# Fitting an antibody to VacJ, mutation by mutation

The target was VacJ from a Phycisphaerae bacterium, or possibly one domain of that protein.

Target sequence: MQSINRTGVIVRPKQLFVDWLNSLPDDDTNYTLERISTDNLTFLIPEYVSPDGAVDYIRKKHSLIFEWVLWGWITAEEYWPKKRNWKMFNDWFDLEVNSEVFDLVDGDIEKEDL

The binder was an antibody Fv, comprising the variable domains of a heavy chain (HC) and a light chain (LC).

Starting design: VH: EVQLQESGPSLVKPSQTLSLTCSVTGDSITSNSWSWIRKFPGNKLEYMGYINIEGGADYHPSLKSRISITRDTSKNQYYLQLNSVTTEDTATYYCARFRLDYWGQGTSVTVSS VL: DIVLTQSPATLSVTPGDSVSLSCRASQSVSFKLHWYQQKSHESPRLLIKYVSILDSGIPSRFSGSGSGTDFTLSINSVETEDFGMYFCQQRYNGWWTFGGGTKLEIK

In silico complex, binder last:
């Protein structure tokens, strides 16, 4: 087992995100917070001493993260909220910051371009 | 082997800016995060702050208004700047890799008129 | 900030003695407690990481134990090169702090 030089951040949906999902046309599914809070997106960021530093990093990246989450549910950008600022991000999502990440696999971590 | 070495003045007058350089060999400074620590007279250690692999920095809350940590990736160096020093800033200053597994030799800085 | 209190402040021993140094945290730091040695005129050296894991090249006479708020560094049969300062450090989710140190000196 090895420690890697990254901080882990999980992005969890909140009720406002669920409300947006349920507002989309052409989908009769009744999403609930419990139903969509599985398999949350996990991000690796540079190591941080305090959670405030990690949150500041995420704040600078929040538009990218927001778009990635939205794209995962609907690719038609016309349905996306237009004003994807930091306040809305915090209203729609919670952040769980985990300062250390341990890798149980002996092989190298590989990265794929998206 | 990773090696770090501090350099800079040993004497700084009150109200001036303390500027230190850490030269790193055996590792690229863009492959890790890098720390500054100081040890006061009486053996009190303080973790001052760090610069991350993307060049962002974070600082001890008590120093945040007057500290800056920067780097020059072409020289494989990173820097400490501490503004408006007082005699309470007299200490031995160390650079170290983020997780404090490799340390420089330390440089003694006295703040005195 | 998490305060680390080390005791005793000074420990006087003869080579061959076995010793224990205490570090107590003002709140739980889980297993994120590390130990450093600093000899006179040298920089700190990492001894033990994550409570009990010896850093590479550290002699097996050093060991660490504890959890949460109460931690111990033990040296089985102190050698002459072991005299110096010992610091604990926490790297819990908050700003990193060090203990005030224990000076291990020859009797």

The site on VacJ spanned a loop from Ser3 to Arg6, a stretch from Pro46 to Pro51 with nearby Gly53 and Tyr57, and a patch formed by Val97, Ser99, Glu100 and Phe102. Below, antibody residues carry HC or LC and are numbered sequentially along each chain; the rest belong to VacJ.

All structures and outcomes here came from a structural model, so they are plausible predictions that no experiment has checked.

## Round 1: HC tyrosine 50 to lysine, asparagine 52 to isoleucine and isoleucine 53 to valine; LC tyrosine 92 to leucine

The calculation disfavored these mutations, and the start remained the working design. HC Lys50 formed a salt bridge with Glu47 but gave up the tyrosine's contacts with Tyr48 and Val49. HC Ile52 could not reproduce the asparagine's hydrogen bond to Tyr48, HC Val53 lost Pro46, and LC Leu92 only grazed Val49. The new charge pairing apparently did not cover the losses.

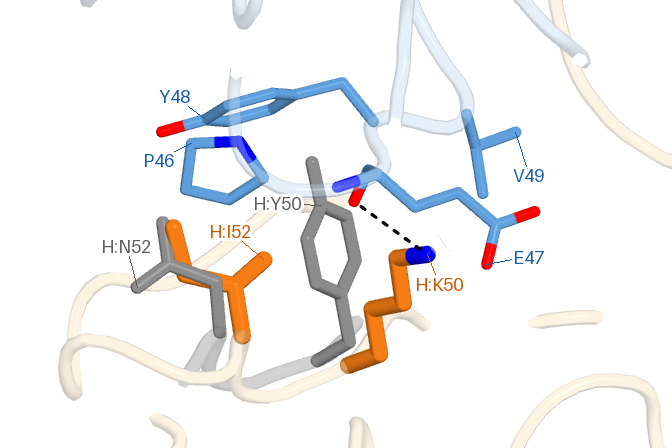
HC tyrosine 50 to lysine and asparagine 52 to isoleucine near Pro46 to Val49, with old side chains gray, new ones orange and target residues blue. In every panel, a dashed line is a polar contact in that particular model; only those that persist from model to model count as bonds in the text.

## Round 2: HC tyrosine 50 to arginine and arginine 99 to phenylalanine

This pair was predicted to destabilize the complex severely. HC Arg99, in CDR-H3, had hydrogen-bonded to Ser3 and the Ile4 backbone and formed salt bridges with Glu47 and Glu100. A phenylalanine ring can do none of that, but the model found no reliable placement for the antibody, leaving the cause uncertain.

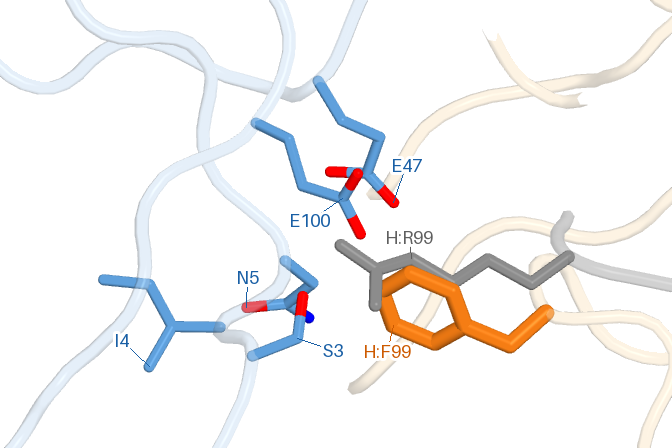
HC arginine 99 to phenylalanine, with Ser3, Ile4, Asn5, Glu47 and Glu100.

## Round 3: HC tyrosine 50 to arginine and asparagine 52 to threonine; LC tyrosine 92 to phenylalanine and glycine 94 to serine

The calculation strongly disfavored this set, again without a trustworthy binding mode. HC Arg50 was common to rounds 2 and 3, hinting that a long, charged side chain fitted poorly beside Val49, although it was never tested alone.

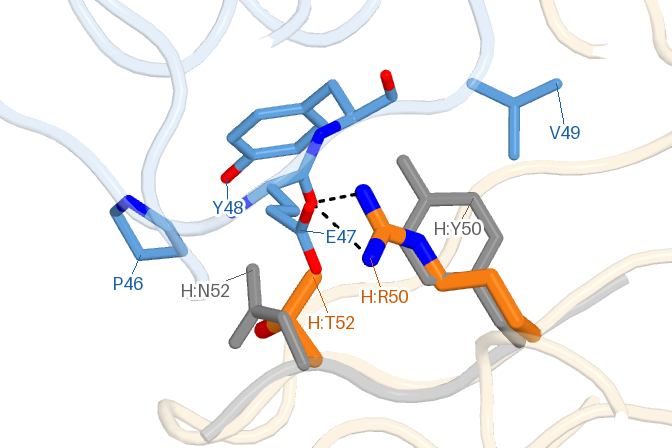
HC tyrosine 50 to arginine and asparagine 52 to threonine, beside Pro46 to Val49.

## Round 4: HC tyrosine 50 to leucine

This mutation was predicted to stabilize the complex and entered the working design. The leucine, in CDR-H2, kept a hydrophobic contact with Val49 while giving up Tyr48 and a hydrogen bond to the Val49 backbone.

HC Ser33 and HC Asn52 gained hydrogen bonds to Glu47, and HC Asp58 settled against Tyr48, though contacts with Pro46 and Ser99 lapsed elsewhere. A compact, nonpolar side chain may have given its neighbors room to engage.

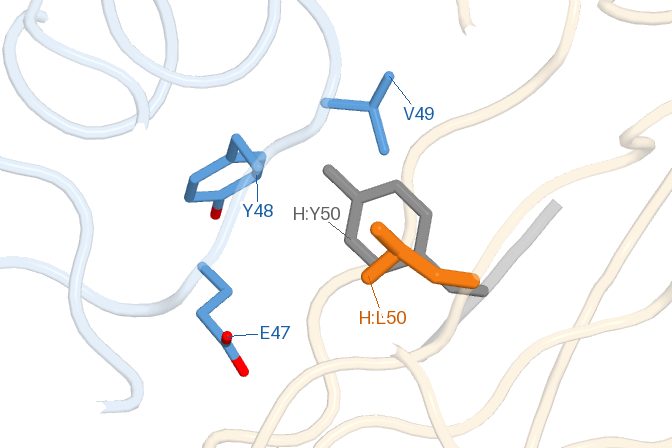
HC tyrosine 50 to leucine, with Glu47, Tyr48 and Val49.

## Round 5: HC asparagine 32 to isoleucine and serine 33 to glycine

Favored by the calculation, both CDR-H1 mutations were carried forward. HC Ile32 rested against Asn5, where the asparagine had made no lasting contact. HC Gly33 bonded to Glu47 through its backbone, replacing the serine's side-chain bond.

Glu47 also gained a hydrogen bond from the HC Ile53 backbone and contacts with HC Leu50 and HC Asn52, while losing its salt bridge to HC Arg99. Removing the serine side chain plausibly let the glutamate nestle among backbone groups, though the two mutations were not separated.

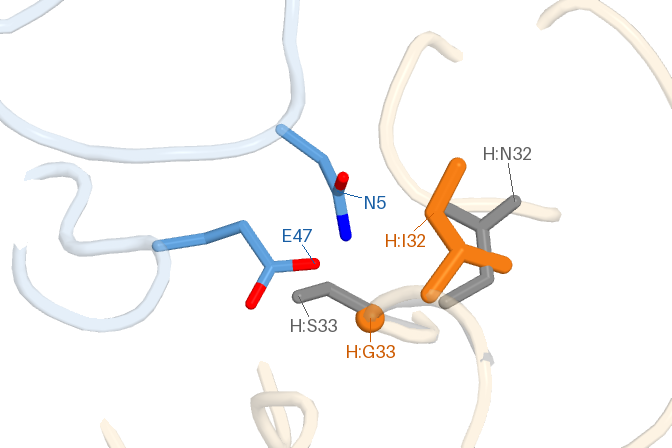
HC serine 33 to glycine and asparagine 32 to isoleucine, with Asn5 and Glu47.

## Round 6: HC arginine 99 to tyrosine; LC serine 30 to aspartate, tyrosine 92 to glutamate and asparagine 93 to leucine

Together, these were predicted to stabilize the complex, and all four joined the working design. The arginine had engaged Ser3 and Ile4; HC Tyr99 lay against Asn5 and hydrogen-bonded to the backbone of Ser3 and Asn5.

In CDR-L3, LC Leu93 traded a hydrogen bond to the Val97 backbone for broader contact across Pro51, Val97 and Ser99, a largely nonpolar surface suited to leucine. LC Gly94 gained a backbone-to-backbone bond with Val49. LC Asp30 and LC Glu92 made no persistent contact, so their contribution was unclear.

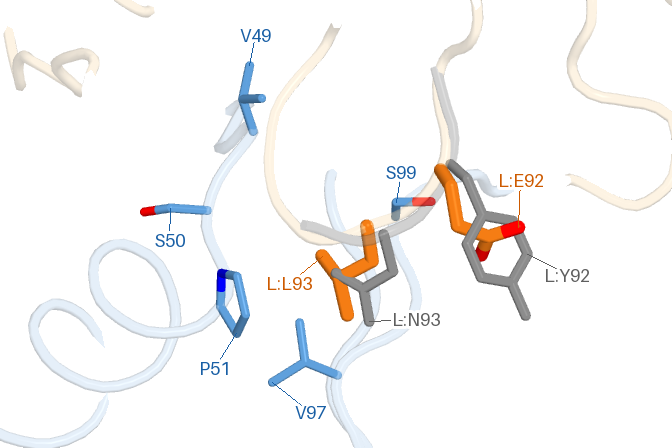
LC asparagine 93 to leucine and tyrosine 92 to glutamate, near Val49, Pro51, Val97 and Ser99.

## Round 7: HC asparagine 52 to alanine; LC leucine 93 to asparagine

A large destabilization was predicted, so the working design stood. HC Asn52 had hydrogen-bonded to Tyr48 and the Glu47 backbone, whereas alanine merely touched Tyr48. LC Asn93 recovered its Val97 backbone bond but no longer rested against that residue. The bonds from LC Gly94 to Val49 and HC Glu54 to Tyr57 also disappeared.

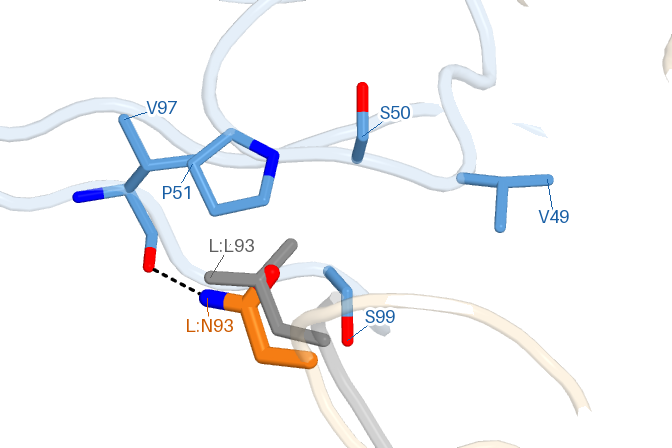
LC leucine 93 to asparagine, with Val49, Pro51, Val97 and Ser99.

## Round 8: HC isoleucine 32 to histidine, glycine 33 to glutamine and glutamate 54 to methionine; LC leucine 93 to histidine

This combination was heavily disfavored by the calculation. The replaced residues had engaged Asn5, Glu47, Tyr57 and the Pro51 patch, respectively. With no dependable structure for the complex, the loss could not be traced to any one change.

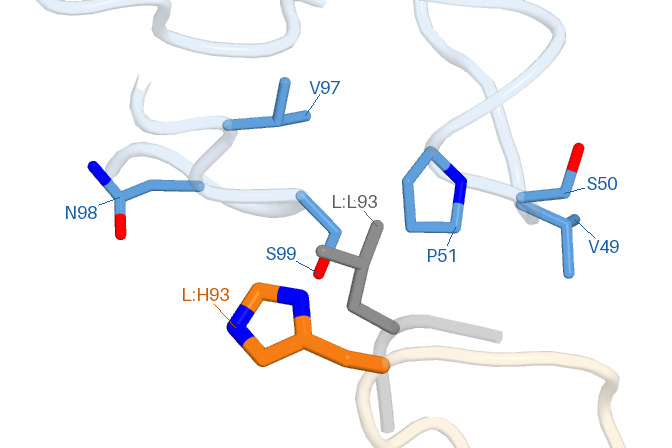
LC leucine 93 to histidine, near Pro51, Val97 and Ser99.

## Round 9: HC isoleucine 32 to asparagine, glycine 33 to serine and tyrosine 99 to lysine; LC leucine 93 to asparagine

The model predicted that these mutations would destabilize the complex. HC Ser33 still bonded to Glu47, but HC Asn32 lost Asn5, and HC Lys99 only brushed the target where tyrosine had gripped its backbone. LC Asn93 covered less surface than leucine. Thinner packing on both chains was a likely cause.

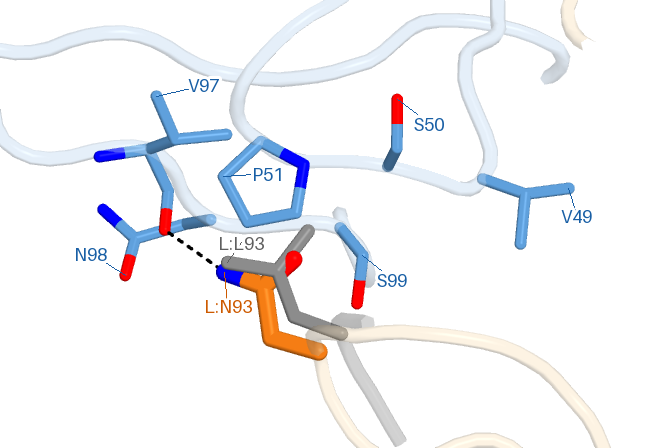
LC leucine 93 to asparagine, beside Pro51, Val97 and Ser99.

## Round 10: HC phenylalanine 98 to glycine

The calculation disfavored this single mutation. The ring had lain against Asn5 and Glu47, and glycine held neither. HC Ile32 and HC Tyr99 also stopped packing against Asn5, and the HC Ile53 backbone released Glu47, suggesting that the phenylalanine supported its neighbors' contacts too.

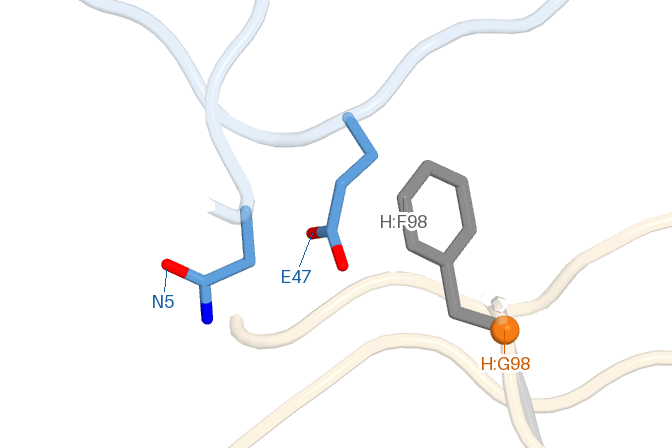
HC phenylalanine 98 to glycine, with Asn5 and Glu47.

## Round 11: HC glycine 33 to leucine; LC glycine 94 to serine

These mutations were predicted to destabilize the complex sharply, and no credible docking emerged. Both glycines had bonded through their backbones, HC Gly33 to Glu47 and LC Gly94 to Val49. Added side chains may have obstructed such close approaches.

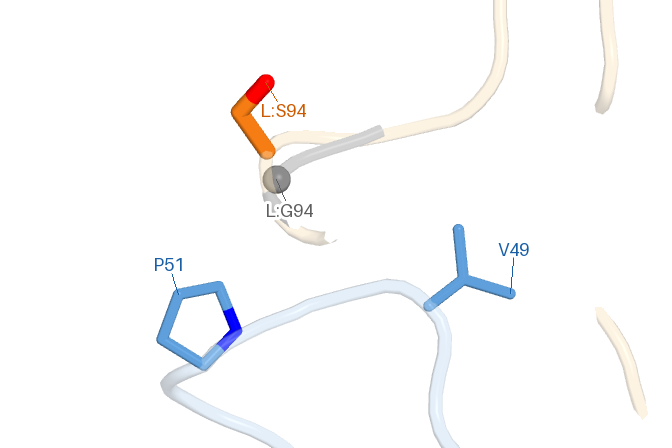
LC glycine 94 to serine, with Val49 and Pro51.

## Round 12: HC isoleucine 32 to threonine and asparagine 52 to tyrosine; LC tyrosine 50 to histidine and glycine 94 to glutamate

The calculation disfavored this group by a wide margin. HC Thr32 lost Asn5, and HC Tyr52 reached the Val49 backbone but gave up Pro46 and Glu47. LC His50 kept the hydrogen bond to Glu100 without the tyrosine's contact with Phe102, while LC Glu94 lost the backbone bond to Val49.

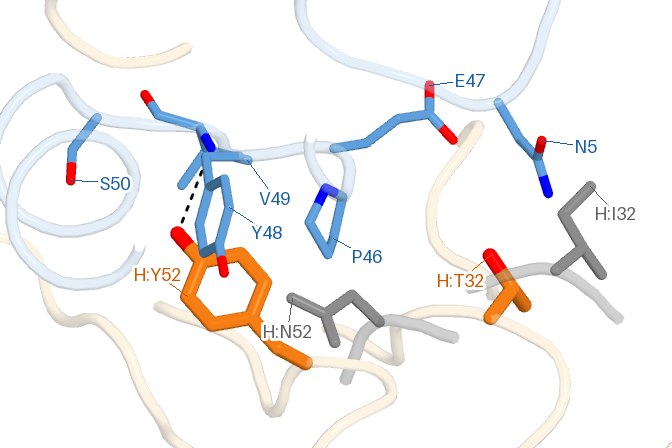
HC asparagine 52 to tyrosine and isoleucine 32 to threonine, with Asn5 and Pro46 to Ser50.

## Round 13: HC isoleucine 32 to lysine; LC tryptophan 96 to methionine

Here the prediction was a much less stable complex. HC Lys32 only skimmed Asn5 and Glu47, forming no salt bridge, and HC Phe98 lost Asn5. LC Met96 still touched Val49, as tryptophan had, so the contacts did not fully explain the size of the drop.

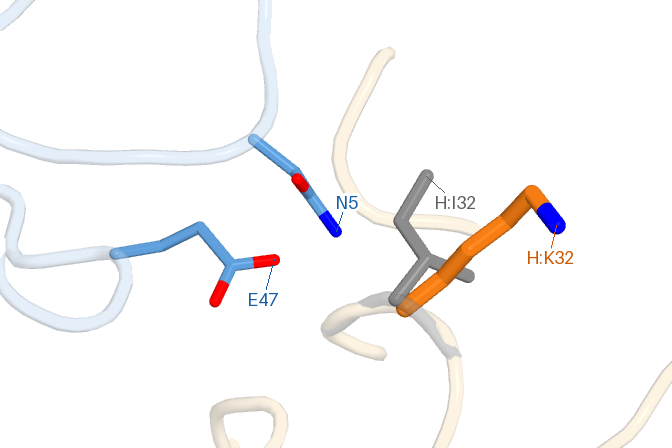
HC isoleucine 32 to lysine, with Asn5 and Glu47.

## Round 14: HC isoleucine 32 to tyrosine

On its own, this mutation was disfavored by the calculation. Though larger, the tyrosine made only glancing contact with Asn5, and HC Phe98 lost that residue too. Isoleucine's compact, nonpolar shape seemed a better fit than any alternative tried.

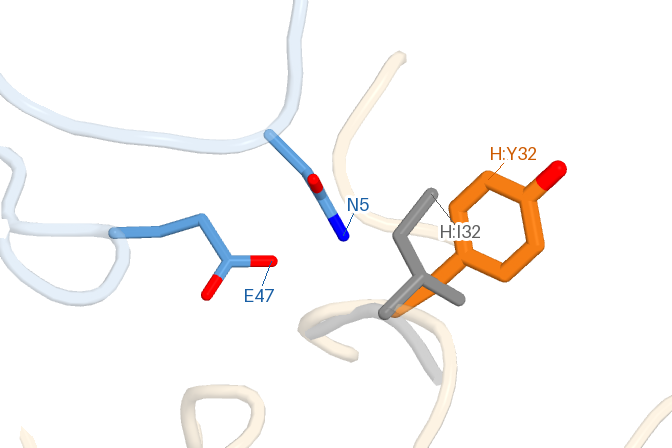
HC isoleucine 32 to tyrosine, with Asn5 and Glu47.

## Round 15: HC glycine 33 to serine, asparagine 52 to histidine and tyrosine 99 to lysine; LC leucine 93 to asparagine

This set was predicted to destabilize the complex greatly. HC Ser33 added a side-chain bond to Glu47, and HC Lys99 paired with Glu100. However, HC Leu50, HC His52 and HC Ile53 lost their hold on Glu47, the lysine left Asn5, and LC Asn93 made no stable contact. As in round 1, a new salt bridge was apparently not enough.

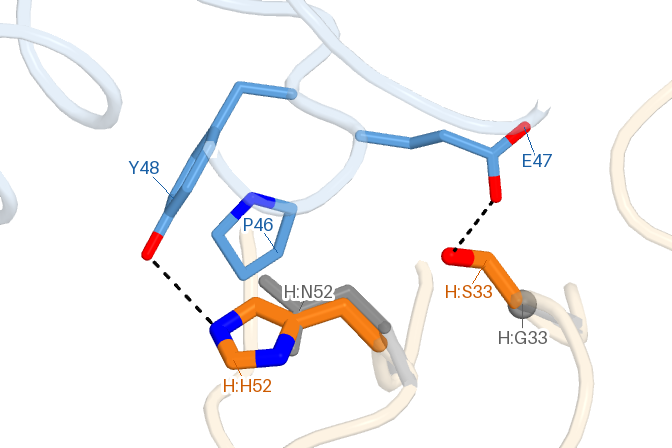
HC asparagine 52 to histidine and glycine 33 to serine, with Pro46, Glu47 and Tyr48.

## What VacJ wants from a binder

The best design overall came from round 6. It carried HC Ile32, Gly33, Leu50 and Tyr99 with LC Asp30, Glu92 and Leu93, and was predicted, with a confidently modelled interface, to form a far more stable complex than the start.

Final design: VH: EVQLQESGPSLVKPSQTLSLTCSVTGDSITSIGWSWIRKFPGNKLEYMGLINIEGGADYHPSLKSRISITRDTSKNQYYLQLNSVTTEDTATYYCARFYLDYWGQGTSVTVSS VL: DIVLTQSPATLSVTPGDSVSLSCRASQSVDFKLHWYQQKSHESPRLLIKYVSILDSGIPSRFSGSGSGTDFTLSINSVETEDFGMYFCQQRELGWWTFGGGTKLEIK

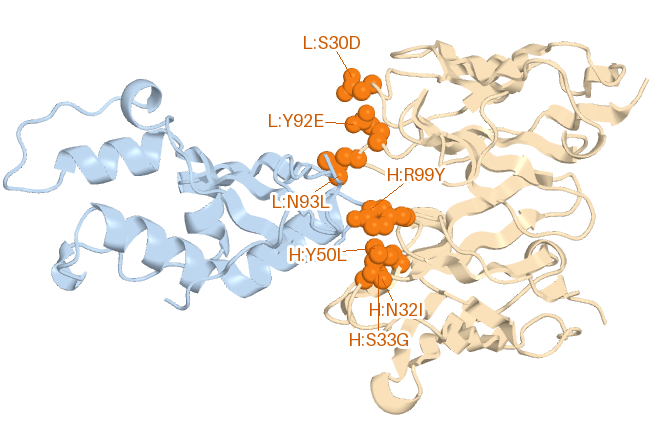
The final complex, with VacJ pale blue, the antibody pale orange and side chains that differ from the start as orange spheres.

Around Glu47, the predictions favored a close fit with neutral hydrogen bonding: glycine at HC 33, leucine at HC 50, asparagine at HC 52 and the backbone of HC Ile53. Around Asn5, they favored branched, nonpolar HC Ile32 alongside aromatic HC Phe98 and HC Tyr99. Polar HC Glu54 and HC Asp58 added bonds to Tyr57 and Ser50.

Val49 was met by the rings of HC Tyr47, LC Trp95 and LC Trp96 and the backbone of LC Gly94. Nonpolar LC Leu93 covered Pro51 and Val97, while LC Phe31 and LC Tyr50 supplied rings for Phe102, the tyrosine also bonding to Glu100.

The predictions argued against bulk at HC 33, any side chain at LC 94, replacing HC Asn52, and adding positive charges merely because glutamates lay nearby, though those changes were only tried in combinations. The firmest evidence, from single mutations, favored leucine over tyrosine at HC 50, isoleucine over tyrosine at HC 32, and keeping the ring at HC 98.